Designing a minibinder against dihydrofolate reductase

A tryptophan on a loop of dihydrofolate reductase is the landmark of this site, with two phenylalanines and several charged residues nearby. The binder is a 70-residue miniprotein that meets them with its first helix and second strand. All structures and outcomes here are computed from models of the interface, not measured.

Target: MTVADSPMDMTPHPPGSEEIVLVAMVSANRVIGDGHDQPWHLREDQQRFRRMTMGHPLLMGRRTWEAIGRPLPGRPAVVLTRDTGWSAEGVTVAHDPVAGLNAARALPGADRIMVIGGGQVYEALLPFATHAEITEVDAESPGETLFPELTGPDWVETGRDDRFAFAFVTYQHTARTRR

Starting binder: GPIFVLTKREGAAFIKMQPEFAKKWPGIQPVPEHKGDTVTVELAEDLTPEEIEAMEKFIEEVKAYAEANR

Predicted complex (target, then binder):
């Protein structure tokens, strides 16, 4: 399977061939933002996030959507929520993880689906995730919302870009990416 | 806006101390950026004098922390 077209390809992505990528900033004590604010605002992380996500569907929880406040150009949004009465202009809504992934697969650039939080969404999508792109900050943060552990023999670190006081780290789930 | 220039060690201390500062001053959202051997922190132009003073005091605390932990 290859992506034959531009980043704006409207063709639905075949099931099972996409990358499902968890994208998060995680403190030394595994704390993530609670869907309103991240613990840090790092220029390099903001730039990396934009480059990584551009042209791909974003899959997120309602609180993360509300913190962003509007659609991001070039990154169609799927919001995963149990509230069947909730809607927002310009947003595809889904009510369980499989429905959310199916909705994202139908959007442009779905060769990669970018899961951007919050904590409940990371937990719900972890069983499907093929990669995690984590900004690991060398500092603790207060808070109780944690990033789920990437446990088991199939999760391996495949890349690390060390910066001063943080690193960009790629984890890959080998069983889900054997193709 | 106002710009503060920190050493790498001071920048690391800034990162460690930033979450507690953000709790006290949620309207101040400083954005550190690594530029070679330094870290620059730029503030928005619309901060109040009180917010600017709070940030200046925070930078002094960061530098003191960095020195104490050499």
């Amino acid at each position: 399977m290859t992506v034959a077209d531009s980043p704006m390809d409207m063709t639905p992505h075949p099931p099972g061939s996409e990358e499902i990528v968890l994208v998060a900033m995680v403190s030394a004590n595994r704390v993530i933002g609670d869907g309103h604010d991240q613990p840090w605002h790092l220029r390099e992380d903001q730039q990396r996030f934009r480059r990584m996500t551009m042209g791909h569907p974003l899959l997120m929880g309602r609180r993360t959507w509300e913190a962003i406040g509007r659609p991001l150009p070039g990154r169609p949004a799927v919001v995963l929520t149990r509230d069947t009465g909730w809607s927002a202009e310009g947003v595809t809504v889904a009510h369980d993880p499989v429905a959310g992934l199916n909705a994202a697969r139908a959007l442009p650039g779905a060769d990669r689906i970018m899961v951007i939080g919050g904590g409940q969404v990371y937990e719900a999508l972890l069983p499907f995730a093929t990669h995690a792109e984590i900004t690991e900050v060398d500092a603790e943060s207060p808070g109780e919302t944690l990033f789920p552990e990437l446990t088991g023999p199939d999760w391996v670190e495949t890349g690390r870009d060390d910066r001063f006081a943080f690193a960009f780290v790629t984890y890959q789930h080998t069983a889900r990416t054997r193709r | 806006g106002p710009i503060f220039v920190l050493t790498k060690r001071e920048g690391a201390a800034f990162i460690k101390m930033q979450p507690e500062f953000a709790k006290k001053w949620p309207g101040i959202q400083p954005v550190p950026e690594h530029k070679g051997d330094t870290v620059t922190v730029e503030l928005a132009e619309d901060l109040t004098p009180e917010e600017i003073e709070a940030m200046e005091k925070f930078i002094e605390e960061v530098k003191a922390y960095a020195e104490a932990n050499r």

Each variant is compared with the parent, the best design up to that point. Swaps are always in the binder.

The first variant is I15F. This helix isoleucine rests against the target's W40 and A165, and its backbone hydrogen-bonds to W40. Predicted binding is sharply reduced. The model cannot place the variant reliably, perhaps because the ring is too large for the space.

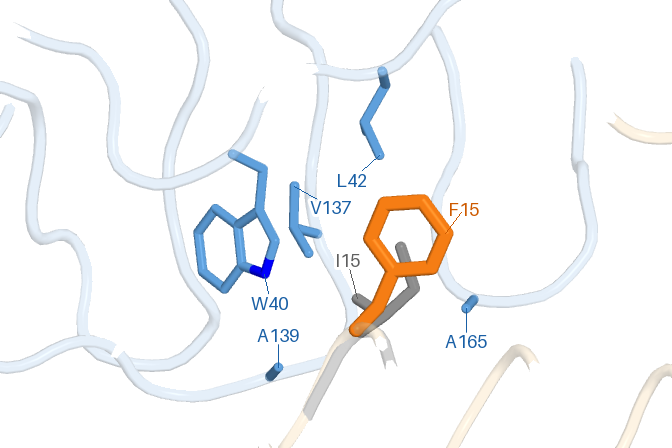
I15F laid onto the parent's pose near W40 and A165, with the old side chain gray, the new one orange and target residues blue. Throughout, dashed lines are the polar contacts of just the one model drawn; the discussion ignores those that don't recur across predictions.

Next come P30Q and V31I. The loop proline grazes the target's H41, and the strand valine contacts H41 and R43. Predicted affinity falls. I31 keeps only R43, and binder P32 loses its backbone hydrogen bond to R43, suggesting that the strand has shifted.

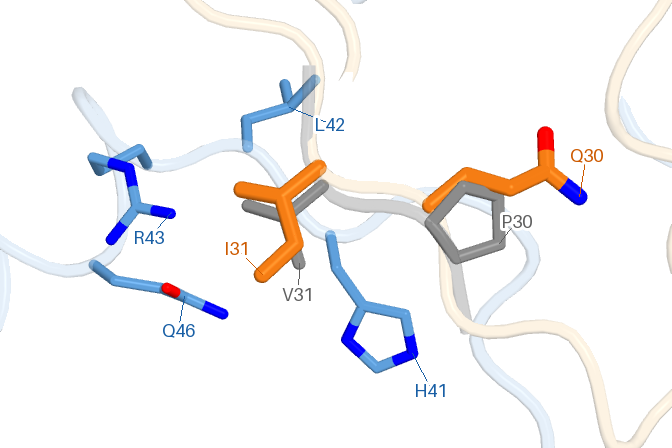
V31I and P30Q beside the target's H41, L42 and R43.

K23R and P30L replace a helix lysine that brushes the target's P142 and the same loop proline. The pair is predicted to weaken binding. R23 settles against P142, but the backbone bond to R43 disappears again, a plausible cost that cannot be assigned to either swap.

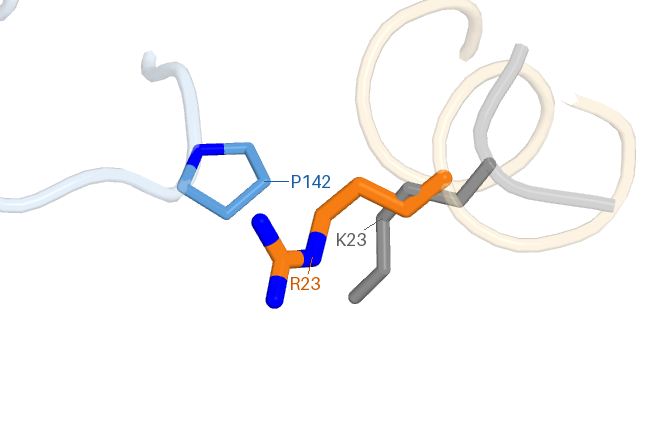
K23R next to the target's P142.

R9V and P19F both lie in the first helix, where R9 has no consistent partner and P19 sits against the target's W40. Predicted affinity drops steeply. No reliable pose emerges, so crowding by the new ring is only a guess.

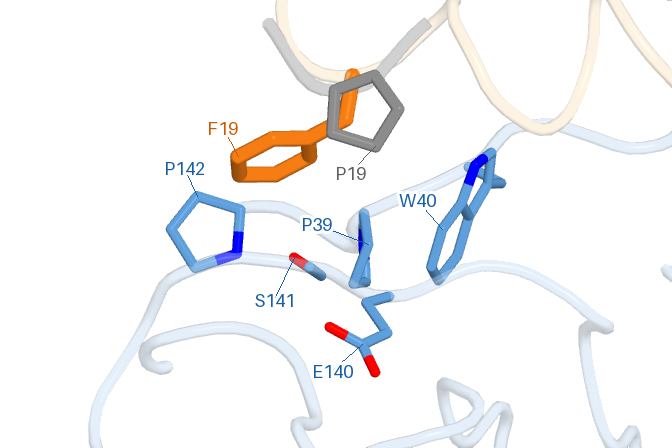
P19F among the target's P39, W40 and P142.

K8Y changes a helix lysine that lies along the target's F164. Predicted binding is greatly reduced. Pairing aromatic rings sounds attractive, but the model finds no convincing placement, and there are no contacts to explain why.

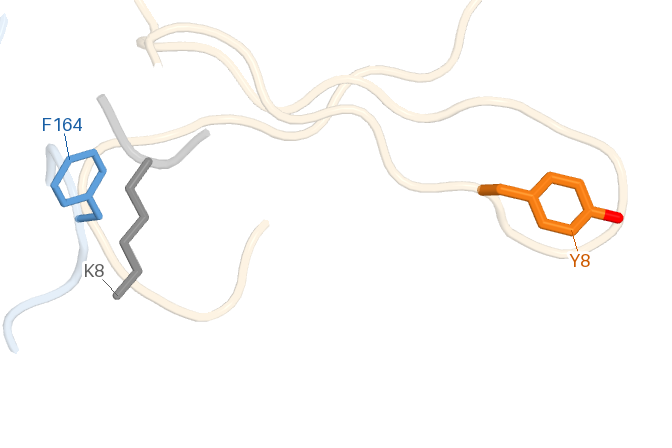
K8Y laid onto the parent's pose by the target's F164.

In Q18M with H34F, the helix glutamine touches the target's W40, while the strand histidine contacts F164 and F166 and hydrogen-bonds to E44 through backbone and side chain. Predicted binding is improved, and this becomes the parent. M18 stays on W40, where a greasy, flexible chain should suit the indole. F34 keeps the backbone bond and meets A165 and F166. Elsewhere, binder K16 gains a salt bridge to D138 and binder P19 and A22 reach P39, though binder E33 loses its salt bridge to R43. Either swap could be responsible.

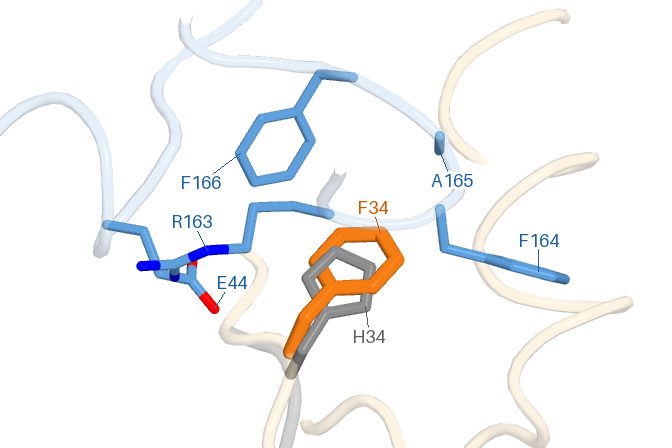
H34F near the target's E44, A165 and F166.

F34S and E56R remove that new ring from the target's A165 and F166 and reverse a second-helix charge with no steady target contact. Predicted affinity rises, and both are carried forward. S34 retains the backbone bond to E44, while R56 stays off the interface. Binder P32 now meets L42, and the salt bridge from E33 returns as the one from K16 goes. A ring at position 34 appears dispensable, though neither swap is isolated.

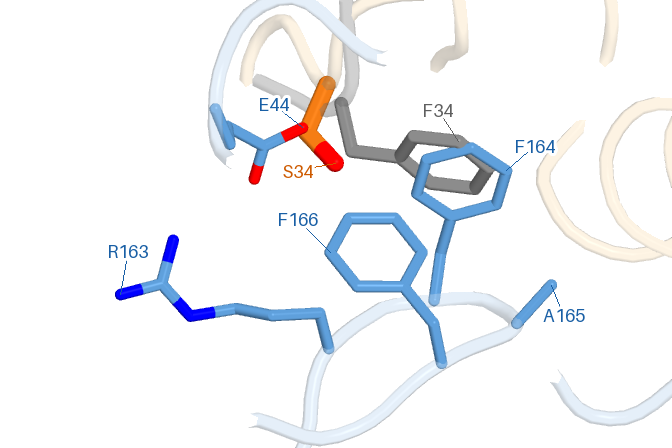
F34S with the target's E44, A165 and F166.

Q29L alters a loop glutamine leaning on the target's H41. Predicted binding is essentially unchanged, so the parent stays. Leucine makes the same contact, which suggests the amide contributes little.

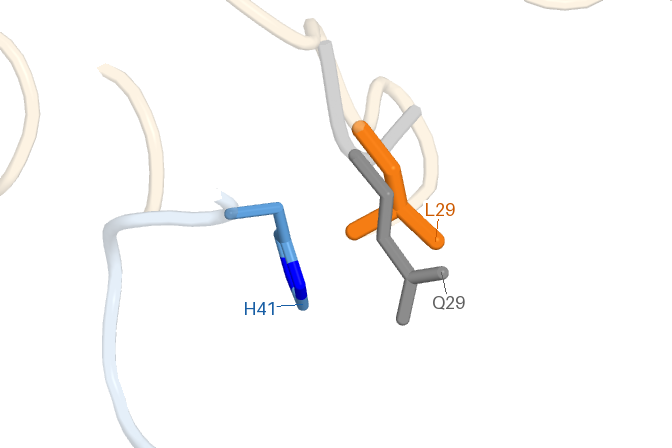
Q29L beside the target's H41.

P32Y replaces the strand proline that touches the target's L42 and pairs with the backbone of R43. This swap is predicted to strengthen binding and joins the parent. Y32 pairs with the backbones of both H41 and R43, and its ring contacts L42 and F166. Binder K16 also regains its salt bridge. Unlike proline, tyrosine has a backbone NH to donate, so it probably completes the strand pairing while covering hydrophobic surface.

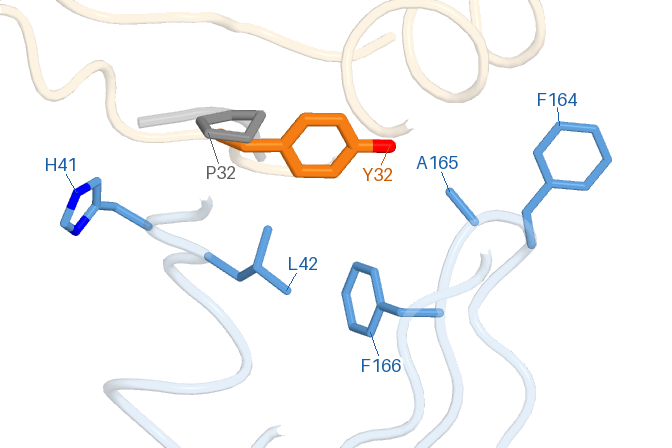
P32Y with the target's H41, L42 and F166.

K16F and Y32F come together. The helix lysine contacts the target's A139 and holds D138 by a salt bridge and a hydrogen bond to its backbone, while the tyrosine covers L42 and F166. Predicted affinity falls a long way. F16 only skims A139, and F32 keeps the backbone pairing but loses F166. Giving up the D138 bonds is a likely cost, although the missing hydroxyl may matter too.

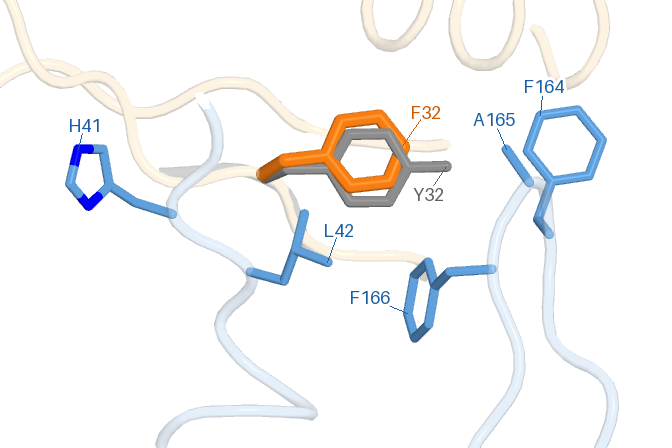
Y32F near the target's H41, L42 and F166.

P30E and S34N change the proline grazing the target's H41 and the serine, which in this parent bonds to E44 through both backbone and side chain. Predicted affinity holds level, and neither is kept. E30 hydrogen-bonds to H41 and N34 preserves the E44 bonds, but binder Q29 leaves H41, so gains and losses may cancel.

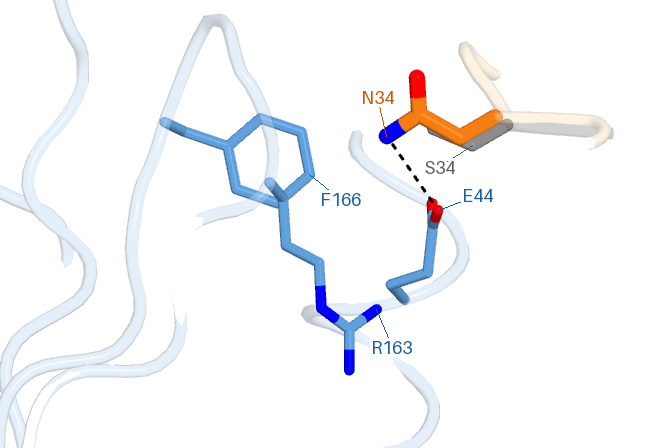
S34N beside the target's E44.

K8W and K16M replace the lysines facing the target's F164 and D138. Predicted binding is reduced. W8 still contacts F164, but M16 loses the D138 bonds and scarcely reaches A139. Methionine has roughly lysine's length without its charge, which again points toward the charge, though W8 may share the blame.

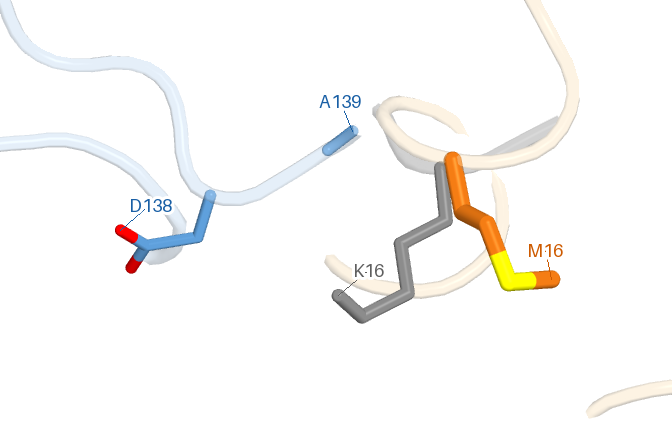
K16M by the target's D138 and A139.

P19K changes the helix proline nestled against the target's P39, W40 and S141. It is predicted to weaken binding severely. K19 turns to P142 and forms a salt bridge with E140, while binder I15 loses its backbone bond to W40. An exposed ion pair seems a poor trade for a compact fit around the tryptophan.

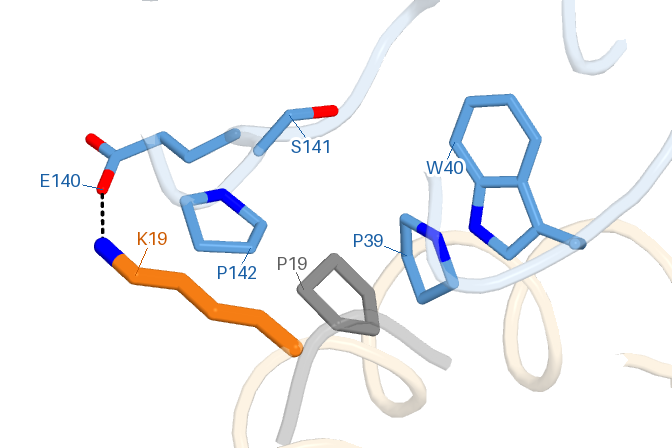
P19K among the target's P39, W40, E140 and P142.

With R9Y and E33T, the old helix arginine just brushes the target's F164, and the strand glutamate lies against R43. Predicted binding is about the same, and the parent stands. Y9 rests on F164 and T33 still touches R43, so an acid at position 33 looks optional.

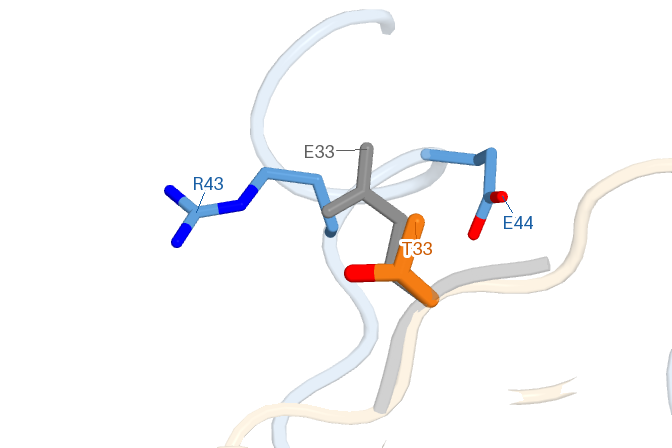
E33T near the target's R43 and E44.

I15V and P30N shorten the isoleucine on the target's W40 and A165 and replace the proline near H41. Predicted affinity declines. V15 keeps the same partners, N30 hardly touches H41, and binder Q29 slips off it. Valine may underfill a space that phenylalanine overfills, but the loop swap clouds that reading.

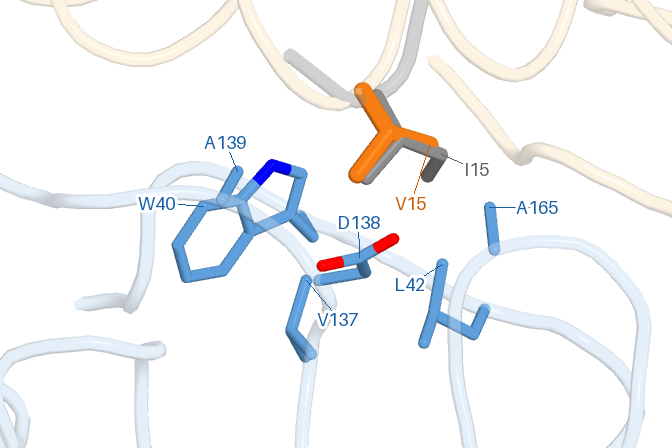
I15V with the target's W40 and A165.

K8E and P30L change the lysine on the target's F164 and the proline at the edge of H41. Predicted binding is reduced by a wide margin. E8 still meets F164 and L30 leans on H41, but binder A22, Q29 and Y32 lose P39, H41 and F166 respectively. Losses this scattered suggest that the whole binder sits differently.

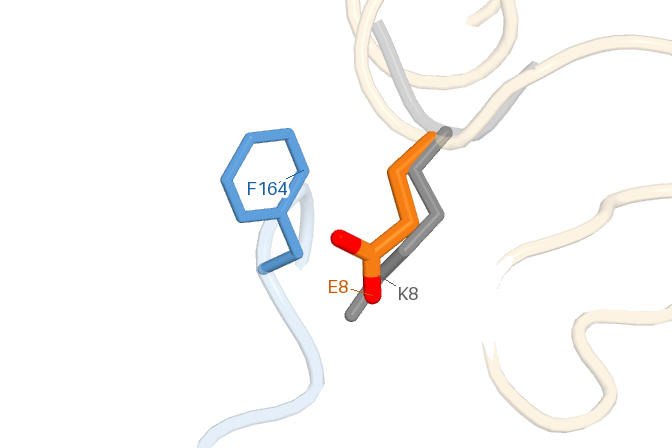
K8E next to the target's F164.

P19K and Y32E remove the proline from the target's P39 and W40 and the tyrosine from L42 and F166. Predicted affinity plunges. K19 again pairs with E140, and E32 keeps the backbone bonds but loses both hydrophobic partners. A carboxylate probably suits that patch poorly, yet P19K is very costly alone, so the share due to Y32E is unknown.

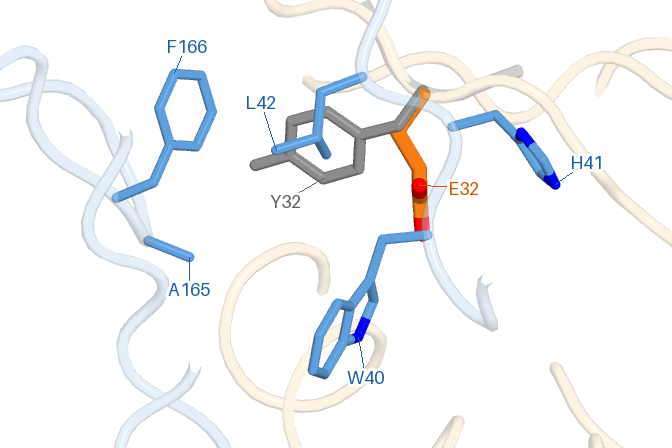
Y32E near the target's H41, L42 and F166.

A22F enlarges a helix alanine touching the target's P39. Predicted binding shows no clear change, and the swap is not kept. F22 spreads across D37, Q38 and P39, perhaps too exposed there for the extra contact to pay.

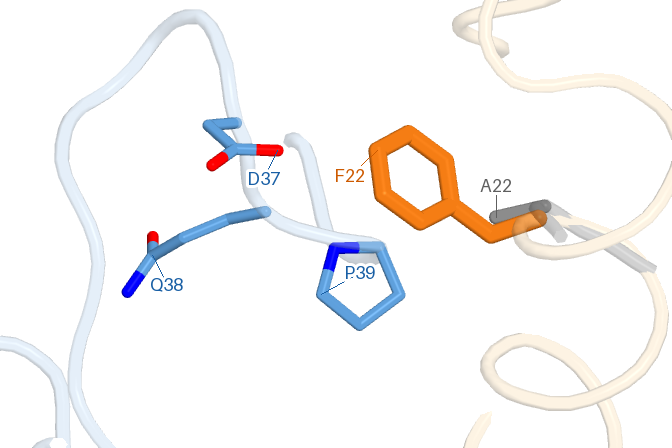
A22F along the target's D37, Q38 and P39.

The best design overall is the P32Y variant, which also carries Q18M, H34S and E56R. Its interface is modelled with confidence, and its predicted binding is greatly improved over the start.

Final binder: GPIFVLTKREGAAFIKMMPEFAKKWPGIQPVYESKGDTVTVELAEDLTPEEIEAMRKFIEEVKAYAEANR

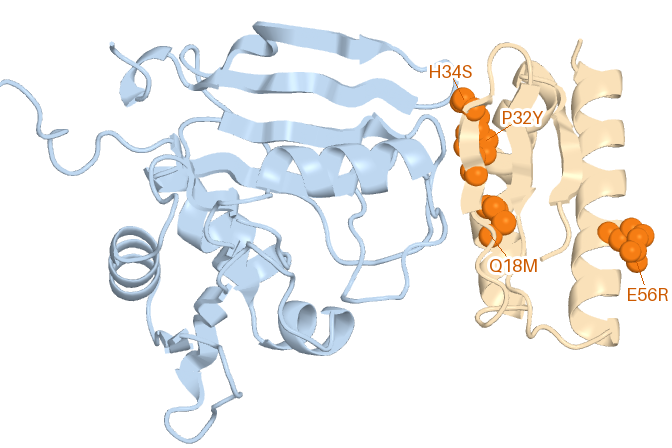
The final complex, with the target pale blue, the binder pale orange and side chains that differ from the start as orange spheres.

For this target, the predictions favor a helix fitted closely around W40, with a medium-sized branched side chain at binder position 15, methionine at 18 and compact proline at 19. They favor lysine at 16 for the target's D138, and keeping lysine at 8 beside F164, although the reason for that is unclear. On the strand, they favor backbone pairing with the target's H41 and R43, tyrosine at 32 over L42 and F166, and a small polar residue at 34 for E44.

Binder positions 9, 22, 29 and 33 look more forgiving, and changes at 30 show no benefit. The predictions argue against an aromatic ring at 15, a long or bulky residue at 19, losing the charge at 16, and chasing new contacts at the rim at the expense of the hydrogen bonds to W40 and R43.